Editing a nanobody against a tetratricopeptide repeat protein

The target was a tetratricopeptide repeat protein from Enterobacterales, possibly a single domain of it: SWIDQGVNLDEGMKMIRRAVDQRPDDGYIVDSLGWAYYRIGNFEEATKHLERAIDLKPEDPTINDHLGDAYWRVGRKLEARFQ

The starting nanobody, numbered sequentially along its chain, was: QVQLQESGGGLVQAGGSLRLSCAASGNIGRILITGWYRQAPGKERELVASITRSGNTDYADSVKGRFTISRDNAKNTVYLQMNSLKPEDTAVYYCAALERSGGIVSPGDESSYNYWGQGTQVTVSS

Here is the predicted structure of the unmutated complex.
Amino acid sequence: SWIDQGVNLDEGMKMIRRAVDQRPDDGYIVDSLGWAYYRIGNFEEATKHLERAIDLKPEDPTINDHLGDAYWRVGRKLEARFQ
Amino acid sequence: QVQLQESGGGLVQAGGSLRLSCAASGNIGRILITGWYRQAPGKERELVASITRSGNTDYADSVKGRFTISRDNAKNTVYLQMNSLKPEDTAVYYCAALERSGGIVSPGDESSYNYWGQGTQVTVSS
């Protein structure tokens, strides 16, 4: 993904948000938004959008991989705050 | 519904090894994270290791370097390889699986896991 290259992250986020606005029920586009939030470290927003993406495509293996990773990251942040 | 079946527990001498298996069946396509928990007599259940669908792992400090979690997607099975076993590793070991939730999810928080096996006893003699 171009977002995974770390170049022009702000521009990439704007493009993904525009795509979601145009096709808000496309599970793959919603997945792309959630994953973009993951790549910039906003794991709360990542899980929000990835949960919506999996509601649209419940057994998609890529979306499930992304959501599992996002949940894992959120759990690690919570553990670090309390240690 | 998801069913989890642990196997591989038993009695082993200190320094020995065991491999636990957690076979998953049913509607398993929504499982995101699988974990191994253990509970020694009189103690709270604790996370031992967890693994995501993409292969990210986490371990309790007490088992790092000795235990390895892995998965075989073709068999829908998650393994816990336990090496250099110590008497303090004696416990009932539980497999647990987490699927999507609408709330705050923490892989280290047992309340986040939706499905649990019945447990397998591991006893390490000195």

All structures and outcomes here are computer predictions, and none was confirmed by experiment.

The first mutant changed Ile33 to Val in the binder's CDR1, and it ranked worse than the starting design. Ile33 had only grazed the target's Gly68, Tyr71 and Trp72, yet with one carbon fewer the binder could not be placed reliably. Such light contacts do little to explain the loss. The starting sequence remained the working design.

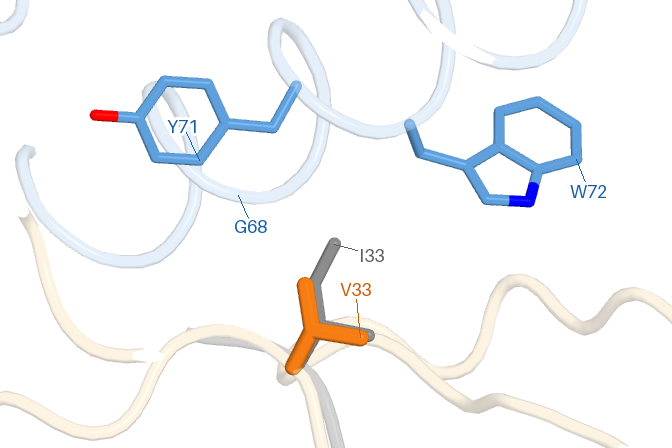
Ile33 to Val beside the target's Gly68, Tyr71 and Trp72, with the old side chain gray, the new one orange and target residues blue. Dashes in these pictures mark polar contacts in a single prediction; the discussion ignores those that don't recur across predictions.

Ser106 to Asn, in CDR3, made predicted binding stronger. Serine had brushed the target's Gly75 and Glu79, and asparagine brushed only Gly75, so the local contacts did not account for the gain. Elsewhere, the binder's Leu32 began packing against the target's Gly68, perhaps reflecting a closer fit. Asn106 entered the working design.

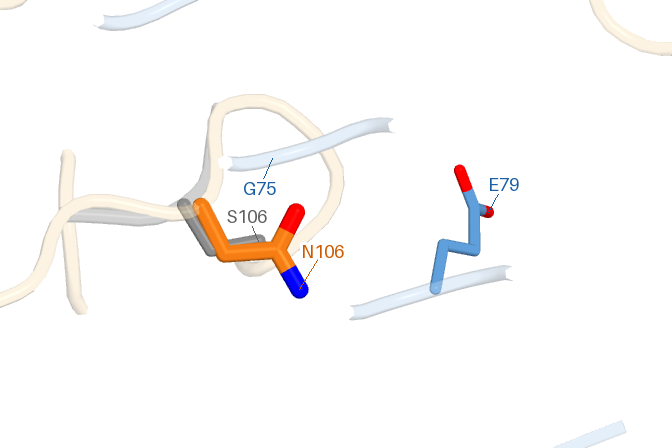
Ser106 to Asn, with the target's Gly75 and Glu79.

Thr52 to Ser in CDR2, together with Leu98 to Met in CDR3, ranked far worse. Thr52 had hydrogen bonded to the target's Asp69 and rested on Trp72, while Leu98 lay against the target's Tyr71. The mutant had no dependable binding orientation, and the two effects could not be separated. Neither edit was kept.

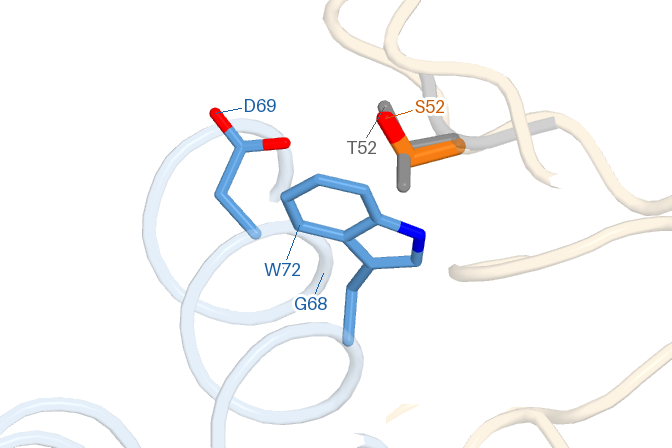
Thr52 to Ser, overlaid on the earlier pose, with the target's Gly68, Asp69 and Trp72.

With Asn56 to Phe and Thr57 to Ile in CDR2, the modelled interaction got stronger. Phe56 gave up asparagine's hydrogen bond to the target's Asp69 and packed against both Asp69 and Trp72, where an aromatic ring plausibly suited the broad tryptophan surface. Position 57 stayed at the fringe of Trp72. The binder's Arg53 gained a hydrogen bond to the backbone of the target's Pro61, while Ile33 lost packing on Trp72 and Thr52 lost its bond to Asp69. Both edits were carried forward.

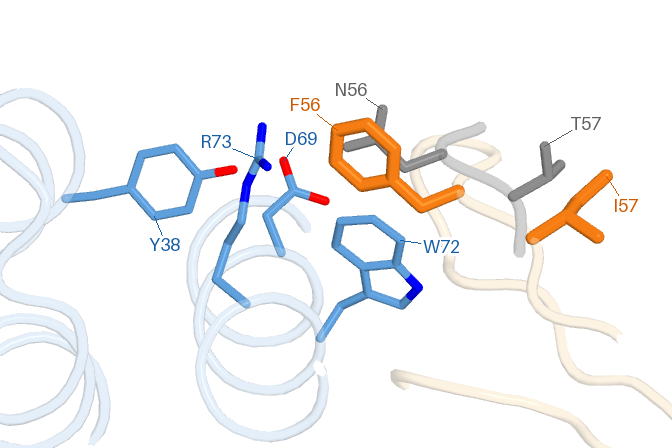
Asn56 to Phe and Thr57 to Ile, with the target's Tyr38, Asp69, Trp72 and Arg73.

A mutant combining Ile57 to Phe and Asp58 to Gly in CDR2 with Arg100 to Ser in CDR3 underperformed badly in silico. Ile57 had made little contact, but Asp58 had formed a salt bridge with the target's Arg76. Arg100 had paired with the target's Asp55, bonded to the backbone of Glu51 and packed along Glu51, Ile54 and Leu67. No reliable complex emerged, possibly because so much was removed at once, and the working design stood.

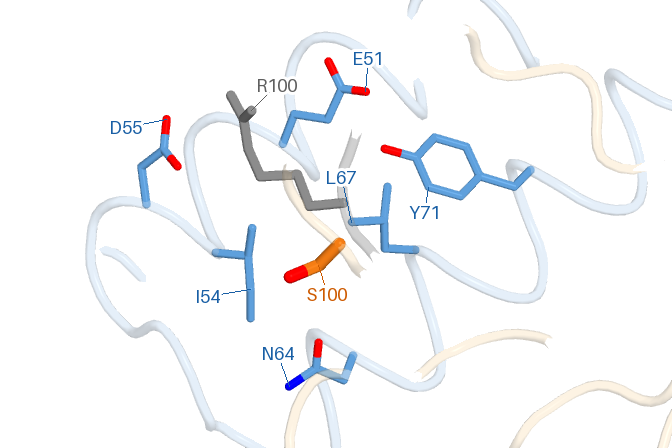
Arg100 to Ser, with the target's Glu51, Ile54, Asp55 and Leu67.

Leu32 to Ala in CDR1 and Arg100 to Pro in CDR3 left predicted binding much weaker. Leu32 had covered the target's Asn64, Leu67 and Tyr71, a surface that alanine's methyl group would struggle to fill, and proline could not keep arginine's salt bridge to Asp55. The binder's placement became uncertain, leaving each edit's share unknown. The pair was dropped.

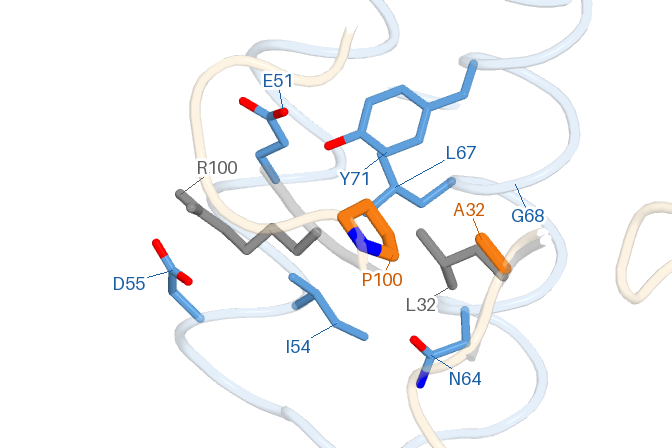
Leu32 to Ala and Arg100 to Pro, overlaid on the earlier pose, with the target's Ile54, Asp55, Asn64, Leu67 and Tyr71.

Thr52 to Ser and Ser54 to Arg in CDR2, plus Asp109 to Arg in CDR3, outperformed the working design in silico. The binder's Arg54 replaced a hydrogen bond to the target's Asp69 with a salt bridge and also lay along Asp65. Positive charge on this acidic patch was a likely contributor, though it was not tested alone. Ser52 still packed on the target's Trp72, and position 109 had no consistent contact before or after. The binder's Ile33 and Ser50 gained packing on Trp72, as did Arg30 on Glu59, while Phe56 left Asp69. All three edits stayed, and the tolerance of Ser52 cast suspicion on Met98 in the earlier pair.

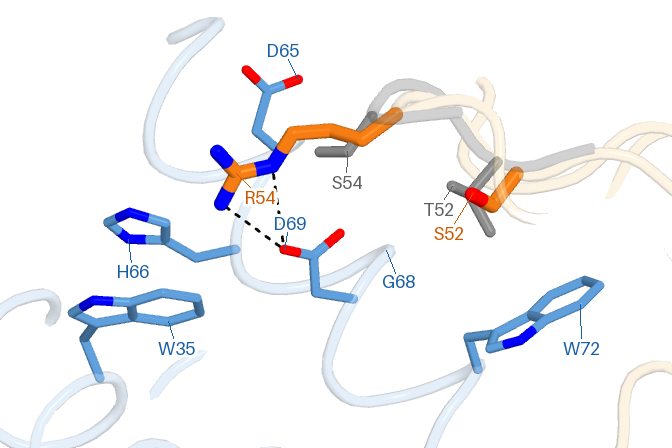
Ser54 to Arg and Thr52 to Ser, with the target's Asp65, Asp69 and Trp72.

Pro107 to Trp and Gly108 to Tyr, neighbours in CDR3, ranked better. Proline had only skimmed the target's Tyr71 and Gly75, and glycine had no stable contact. Trp107 packed on the target's Trp72, Gly75 and Arg76 and hydrogen bonded to the backbone of Tyr71 and Trp72. Tyr108 covered Gly75, Arg76 and Glu79 and bonded to Arg76. Large rings with polar groups seemed to suit this surface, where the target's glycine left room to approach. An unfavorable closeness between the binder's Asp58 and the target's Glu79 also disappeared. Both edits joined the working design.

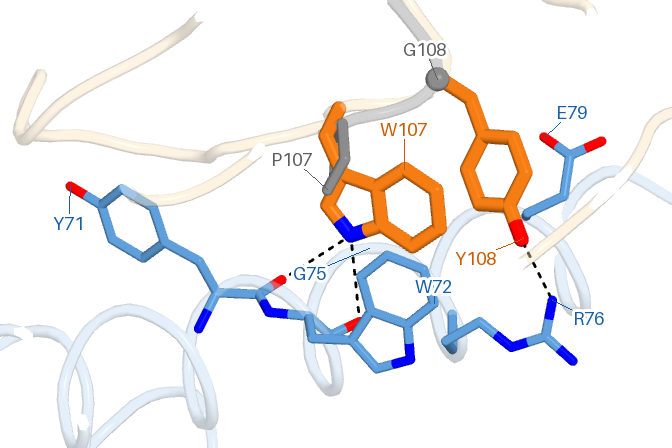
Pro107 to Trp and Gly108 to Tyr, with the target's Tyr71, Trp72, Gly75, Arg76 and Glu79.

Ile33 to Val, paired with Ser101 to Phe in CDR3, made the modelled interaction much weaker. Ile33 had been packing on the target's Tyr71 and Trp72, and the binder's backbone at 101 had bonded to Tyr71. Neither replacement held a consistent contact. The binder also lost the Arg30 salt bridge to Glu59 and the Trp107 bond to the Trp72 backbone. Valine's shorter reach may have contributed, in line with its result alone. The edits were discarded.

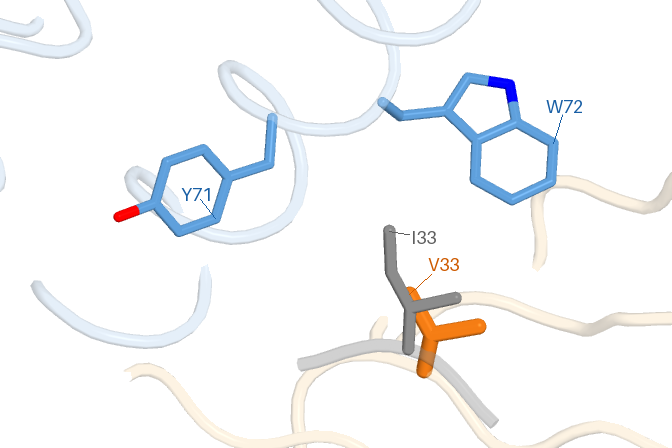
Ile33 to Val, with the target's Tyr71 and Trp72.

The mutant with Leu32 to Val, Ile51 to Asp and Glu99 to Asp, one edit in each CDR, ranked far worse. Leu32 had packed against the target's Asn64, Leu67, Gly68 and Tyr71, whereas the binder's Ile51 and Glu99 only grazed Trp72 and Tyr71, respectively. No trustworthy pose was found. Shortening Leu32 could have been responsible, as could putting a charge at position 51, which usually faces a nanobody's core. None was retained.

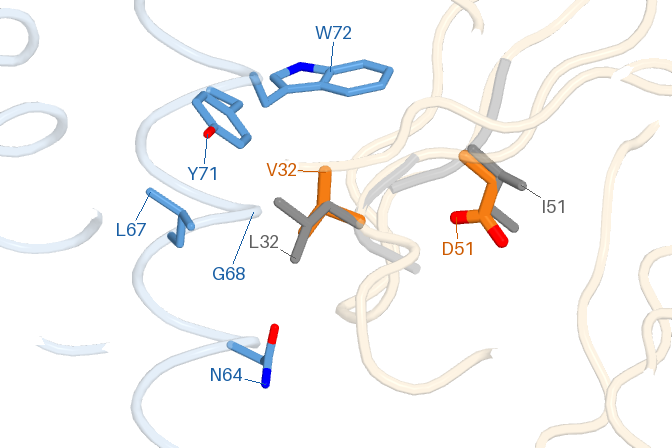
Leu32 to Val and Ile51 to Asp, with the target's Asn64, Leu67, Gly68, Tyr71 and Trp72.

Predicted binding was much weaker after Phe56 to Asn, Ile104 to Leu and Trp107 to Pro. Asn56 recovered its hydrogen bond to the target's Asp69 and stayed on Trp72, while Leu104 in CDR3 packed on Leu78, which isoleucine had only brushed. Pro107, however, kept just the Gly75 contact, losing both backbone bonds and the packing on Trp72 and Arg76. The binder's Ser52 also came off Trp72. Removing the tryptophan looked like the largest cost, though it was not isolated. The working design was unchanged.

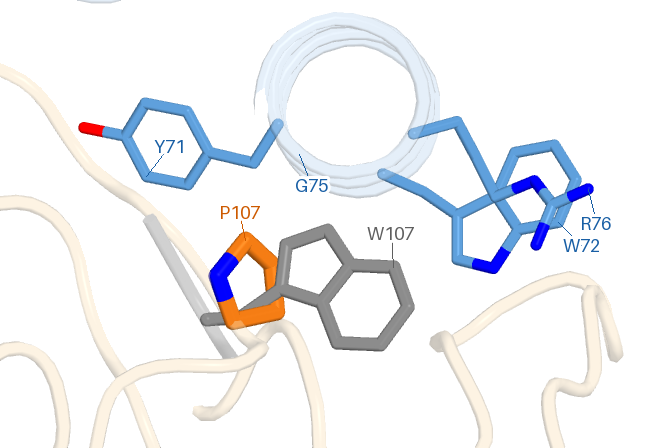
Trp107 to Pro, with the target's Tyr71, Trp72, Gly75 and Arg76.

Ile57 to Thr on its own ranked about the same. Both side chains sat at the edge of the target's Trp72, which suggested that Phe56 had supplied the earlier gain when the two positions changed together. The working design kept Ile57.

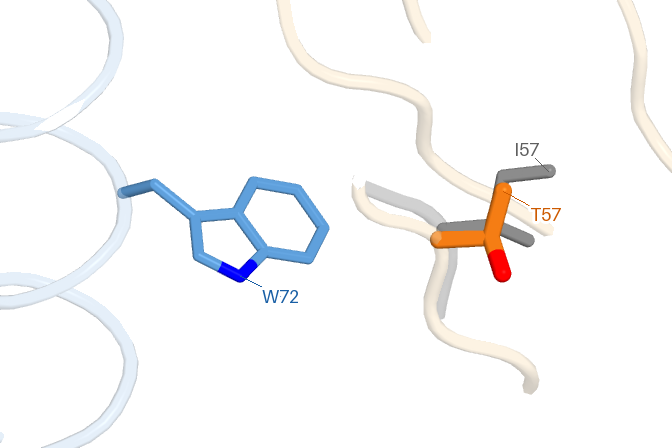
Ile57 to Thr, with the target's Trp72.

Combining Ile33 to Val, Ser50 to Tyr and Tyr108 to Arg gave a mutant that underperformed by a wide margin in silico. Ile33 and the CDR2 residue Ser50 had both packed on the target's Trp72, and Tyr108 had bonded to Arg76. The binder no longer adopted a credible pose. Tyrosine at 50 might have crowded Trp72, arginine at 108 might have repelled Arg76, and Val33 had already ranked worse alone. All three were set aside.

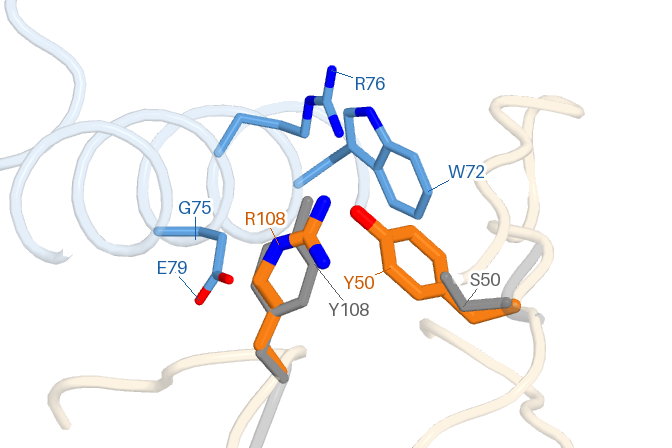
Ser50 to Tyr and Tyr108 to Arg, overlaid on the earlier pose, with the target's Trp72, Gly75, Arg76 and Glu79.

The modelled interaction got much weaker with Leu32 to His and the CDR3 edit Val105 to Leu. Both original residues had packed on the target's Tyr71, with Leu32 also covering Asn64, Leu67 and Gly68. The mutant's position on the target was unresolved. A polar ring may have fitted leucine's site poorly, or the larger residue at 105 may have been cramped. Neither was adopted.

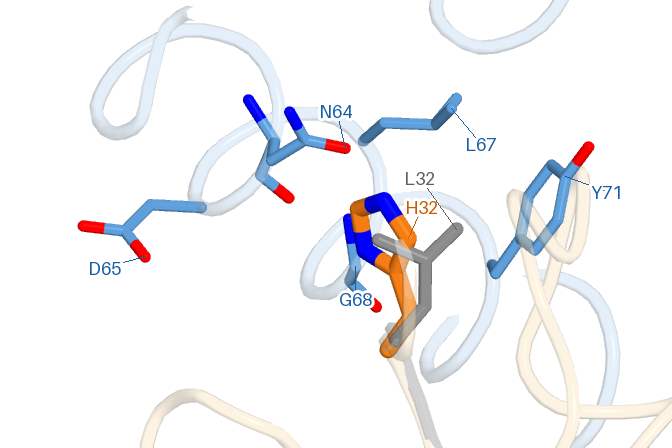
Leu32 to His, overlaid on the earlier pose, with the target's Asn64, Leu67, Gly68 and Tyr71.

Arg30 to Lys in CDR1, with Ser101 to Asp, ranked worse. Arg30 had packed and formed a salt bridge with Glu59 in a target loop, while lysine, despite the same charge, only lay against the target's Pro58. Asp101 preserved the backbone bond to the target's Tyr71. The lost Glu59 contact was the visible cost, although the added negative charge could also have mattered. The working design was left as it was.

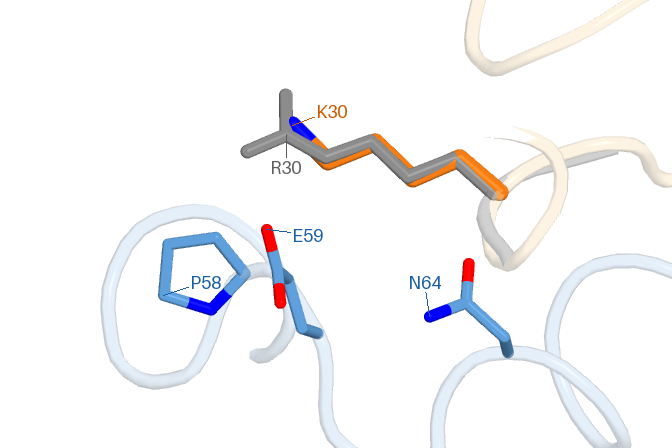
Arg30 to Lys, with the target's Pro58, Glu59 and Asn64.

Leu98 to Thr, Arg100 to Lys and Gly103 to Asn, all in CDR3, made predicted binding far weaker. Leu98 had packed on the target's Tyr71, Arg100 had spanned Glu51, Ile54, Asp55 and Leu67, and Gly103 had brushed Glu51. None of the new residues made a lasting contact, and the binder's Tyr108 stopped packing on Arg76. The loop seemed to have been displaced, with no single edit identifiable as the cause. The set was rejected.

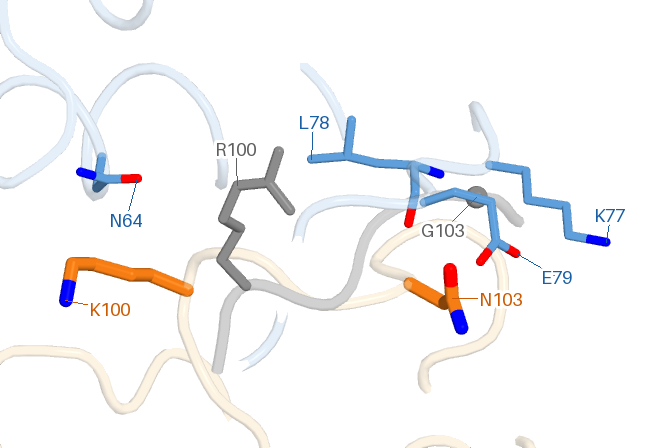
Arg100 to Lys and Gly103 to Asn, with the earlier binder overlaid on the new pose near the target's Asn64, Lys77, Leu78 and Glu79.

A mutant carrying Arg30 to Glu, Ser101 to Thr and Tyr108 to Phe ranked far worse. Glu30 still lay against the target's Glu59, but now with a like charge. Thr101 kept the backbone bond to Tyr71. Phe108, lacking the hydroxyl, lost the bond to the target's Arg76 and packed only on Glu79, which the binder's Asp58 again approached. Repulsion and the reduced contact at 108 probably both counted. These edits were not carried forward.

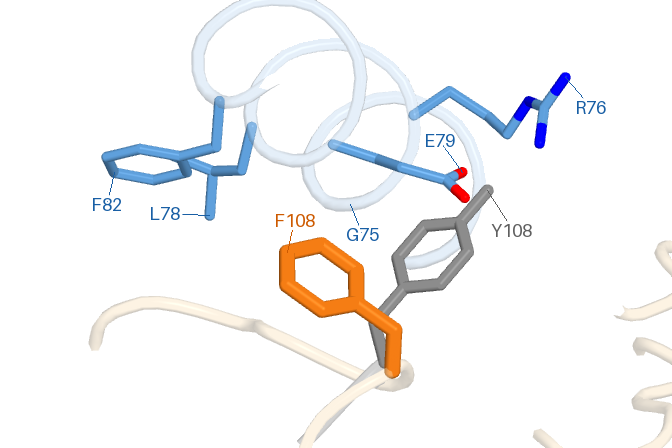
Tyr108 to Phe, with the target's Gly75, Arg76 and Glu79.

Trp107 to Lys with Arg109 to Ile underperformed heavily in silico. Arg109 had no regular partner, but Trp107 had held the target's Tyr71, Trp72, Gly75 and Arg76. No convincing complex was predicted. A flexible positive side chain beside Arg76 was probably a poor substitute for the broad ring, and the working design kept both original residues.

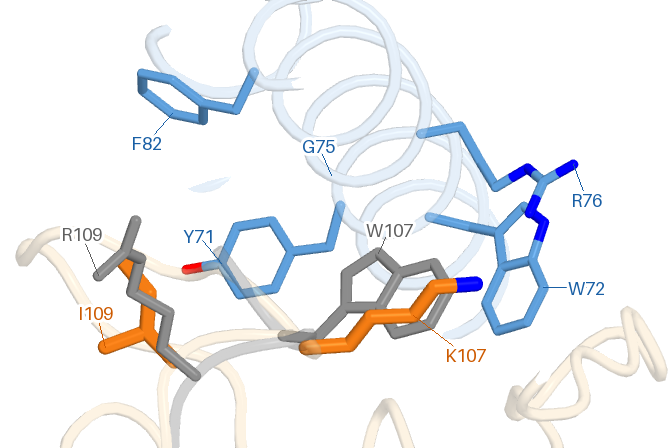
Trp107 to Lys and Arg109 to Ile, overlaid on the earlier pose, with the target's Tyr71, Trp72, Gly75 and Arg76.

With Ile57 to Thr, Arg100 to Pro and Ile104 to Leu, predicted binding was stronger. Thr57 remained marginal to the target's Trp72. Pro100 gave up the Asp55 salt bridge and the Glu51 packing but kept the hydrophobic contacts with the target's Ile54 and Leu67. Leu104 moved from the edge of the target's Leu78 to pack on Glu44, Thr47 and Val74. The binder's Asn106 gained a hydrogen bond to Glu79, while Arg30 lost its salt bridge to Glu59. Proline may have shaped CDR3 so that leucine could reach its new site, but both had appeared separately in much poorer mutants, and neither could be credited alone. All three edits were kept.

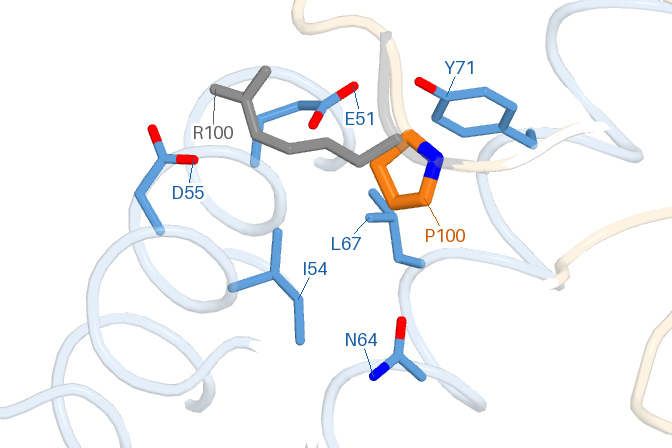
Arg100 to Pro, with the target's Glu51, Ile54, Asp55 and Leu67.

That mutant was the best design overall, ranking far better than the start and having a confidently predicted interface: QVQLQESGGGLVQAGGSLRLSCAASGNIGRILITGWYRQAPGKERELVASISRRGFTDYADSVKGRFTISRDNAKNTVYLQMNSLKPEDTAVYYCAALEPSGGLVNWYRESSYNYWGQGTQVTVSS

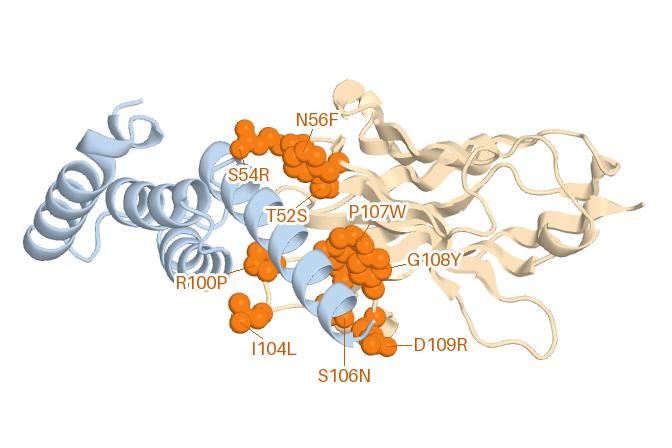
The whole final complex, with the target pale blue, the binder pale orange and side chains that differ from the start as orange spheres.

The predictions favored a binder that enclosed the target's helical Tyr71 and Trp72. The binder's Leu32, Ile33, Leu98 and Val105 supplied aliphatic packing on Tyr71, joined by a backbone hydrogen bond from Ser101. Around Trp72 lay Ile33, small residues at 50 and 52, and the aromatic Phe56. Large rings able to hydrogen bond, Trp107 and Tyr108, covered the adjoining surface around the target's Gly75 and Arg76.

On charged patches, the models favored complementary partners: the binder's Arg53 and Arg54 against Asp65 and Asp69, Asp58 against Arg76, and Arg30 beside Glu59. The target's Ile54 and Leu67 accepted hydrophobic contact from Pro100 without a salt bridge to Asp55, in a loop that also placed Leu104 by Val74 and Asn106 by Glu79. Position 57 accepted either isoleucine or threonine.

The predictions argued against shortening Ile33 and, less directly because those edits came in groups, against replacing Leu32, Leu98, Trp107 or Tyr108, adding bulk at 50 or 101, or placing like charges beside the target's Glu59 and Arg76.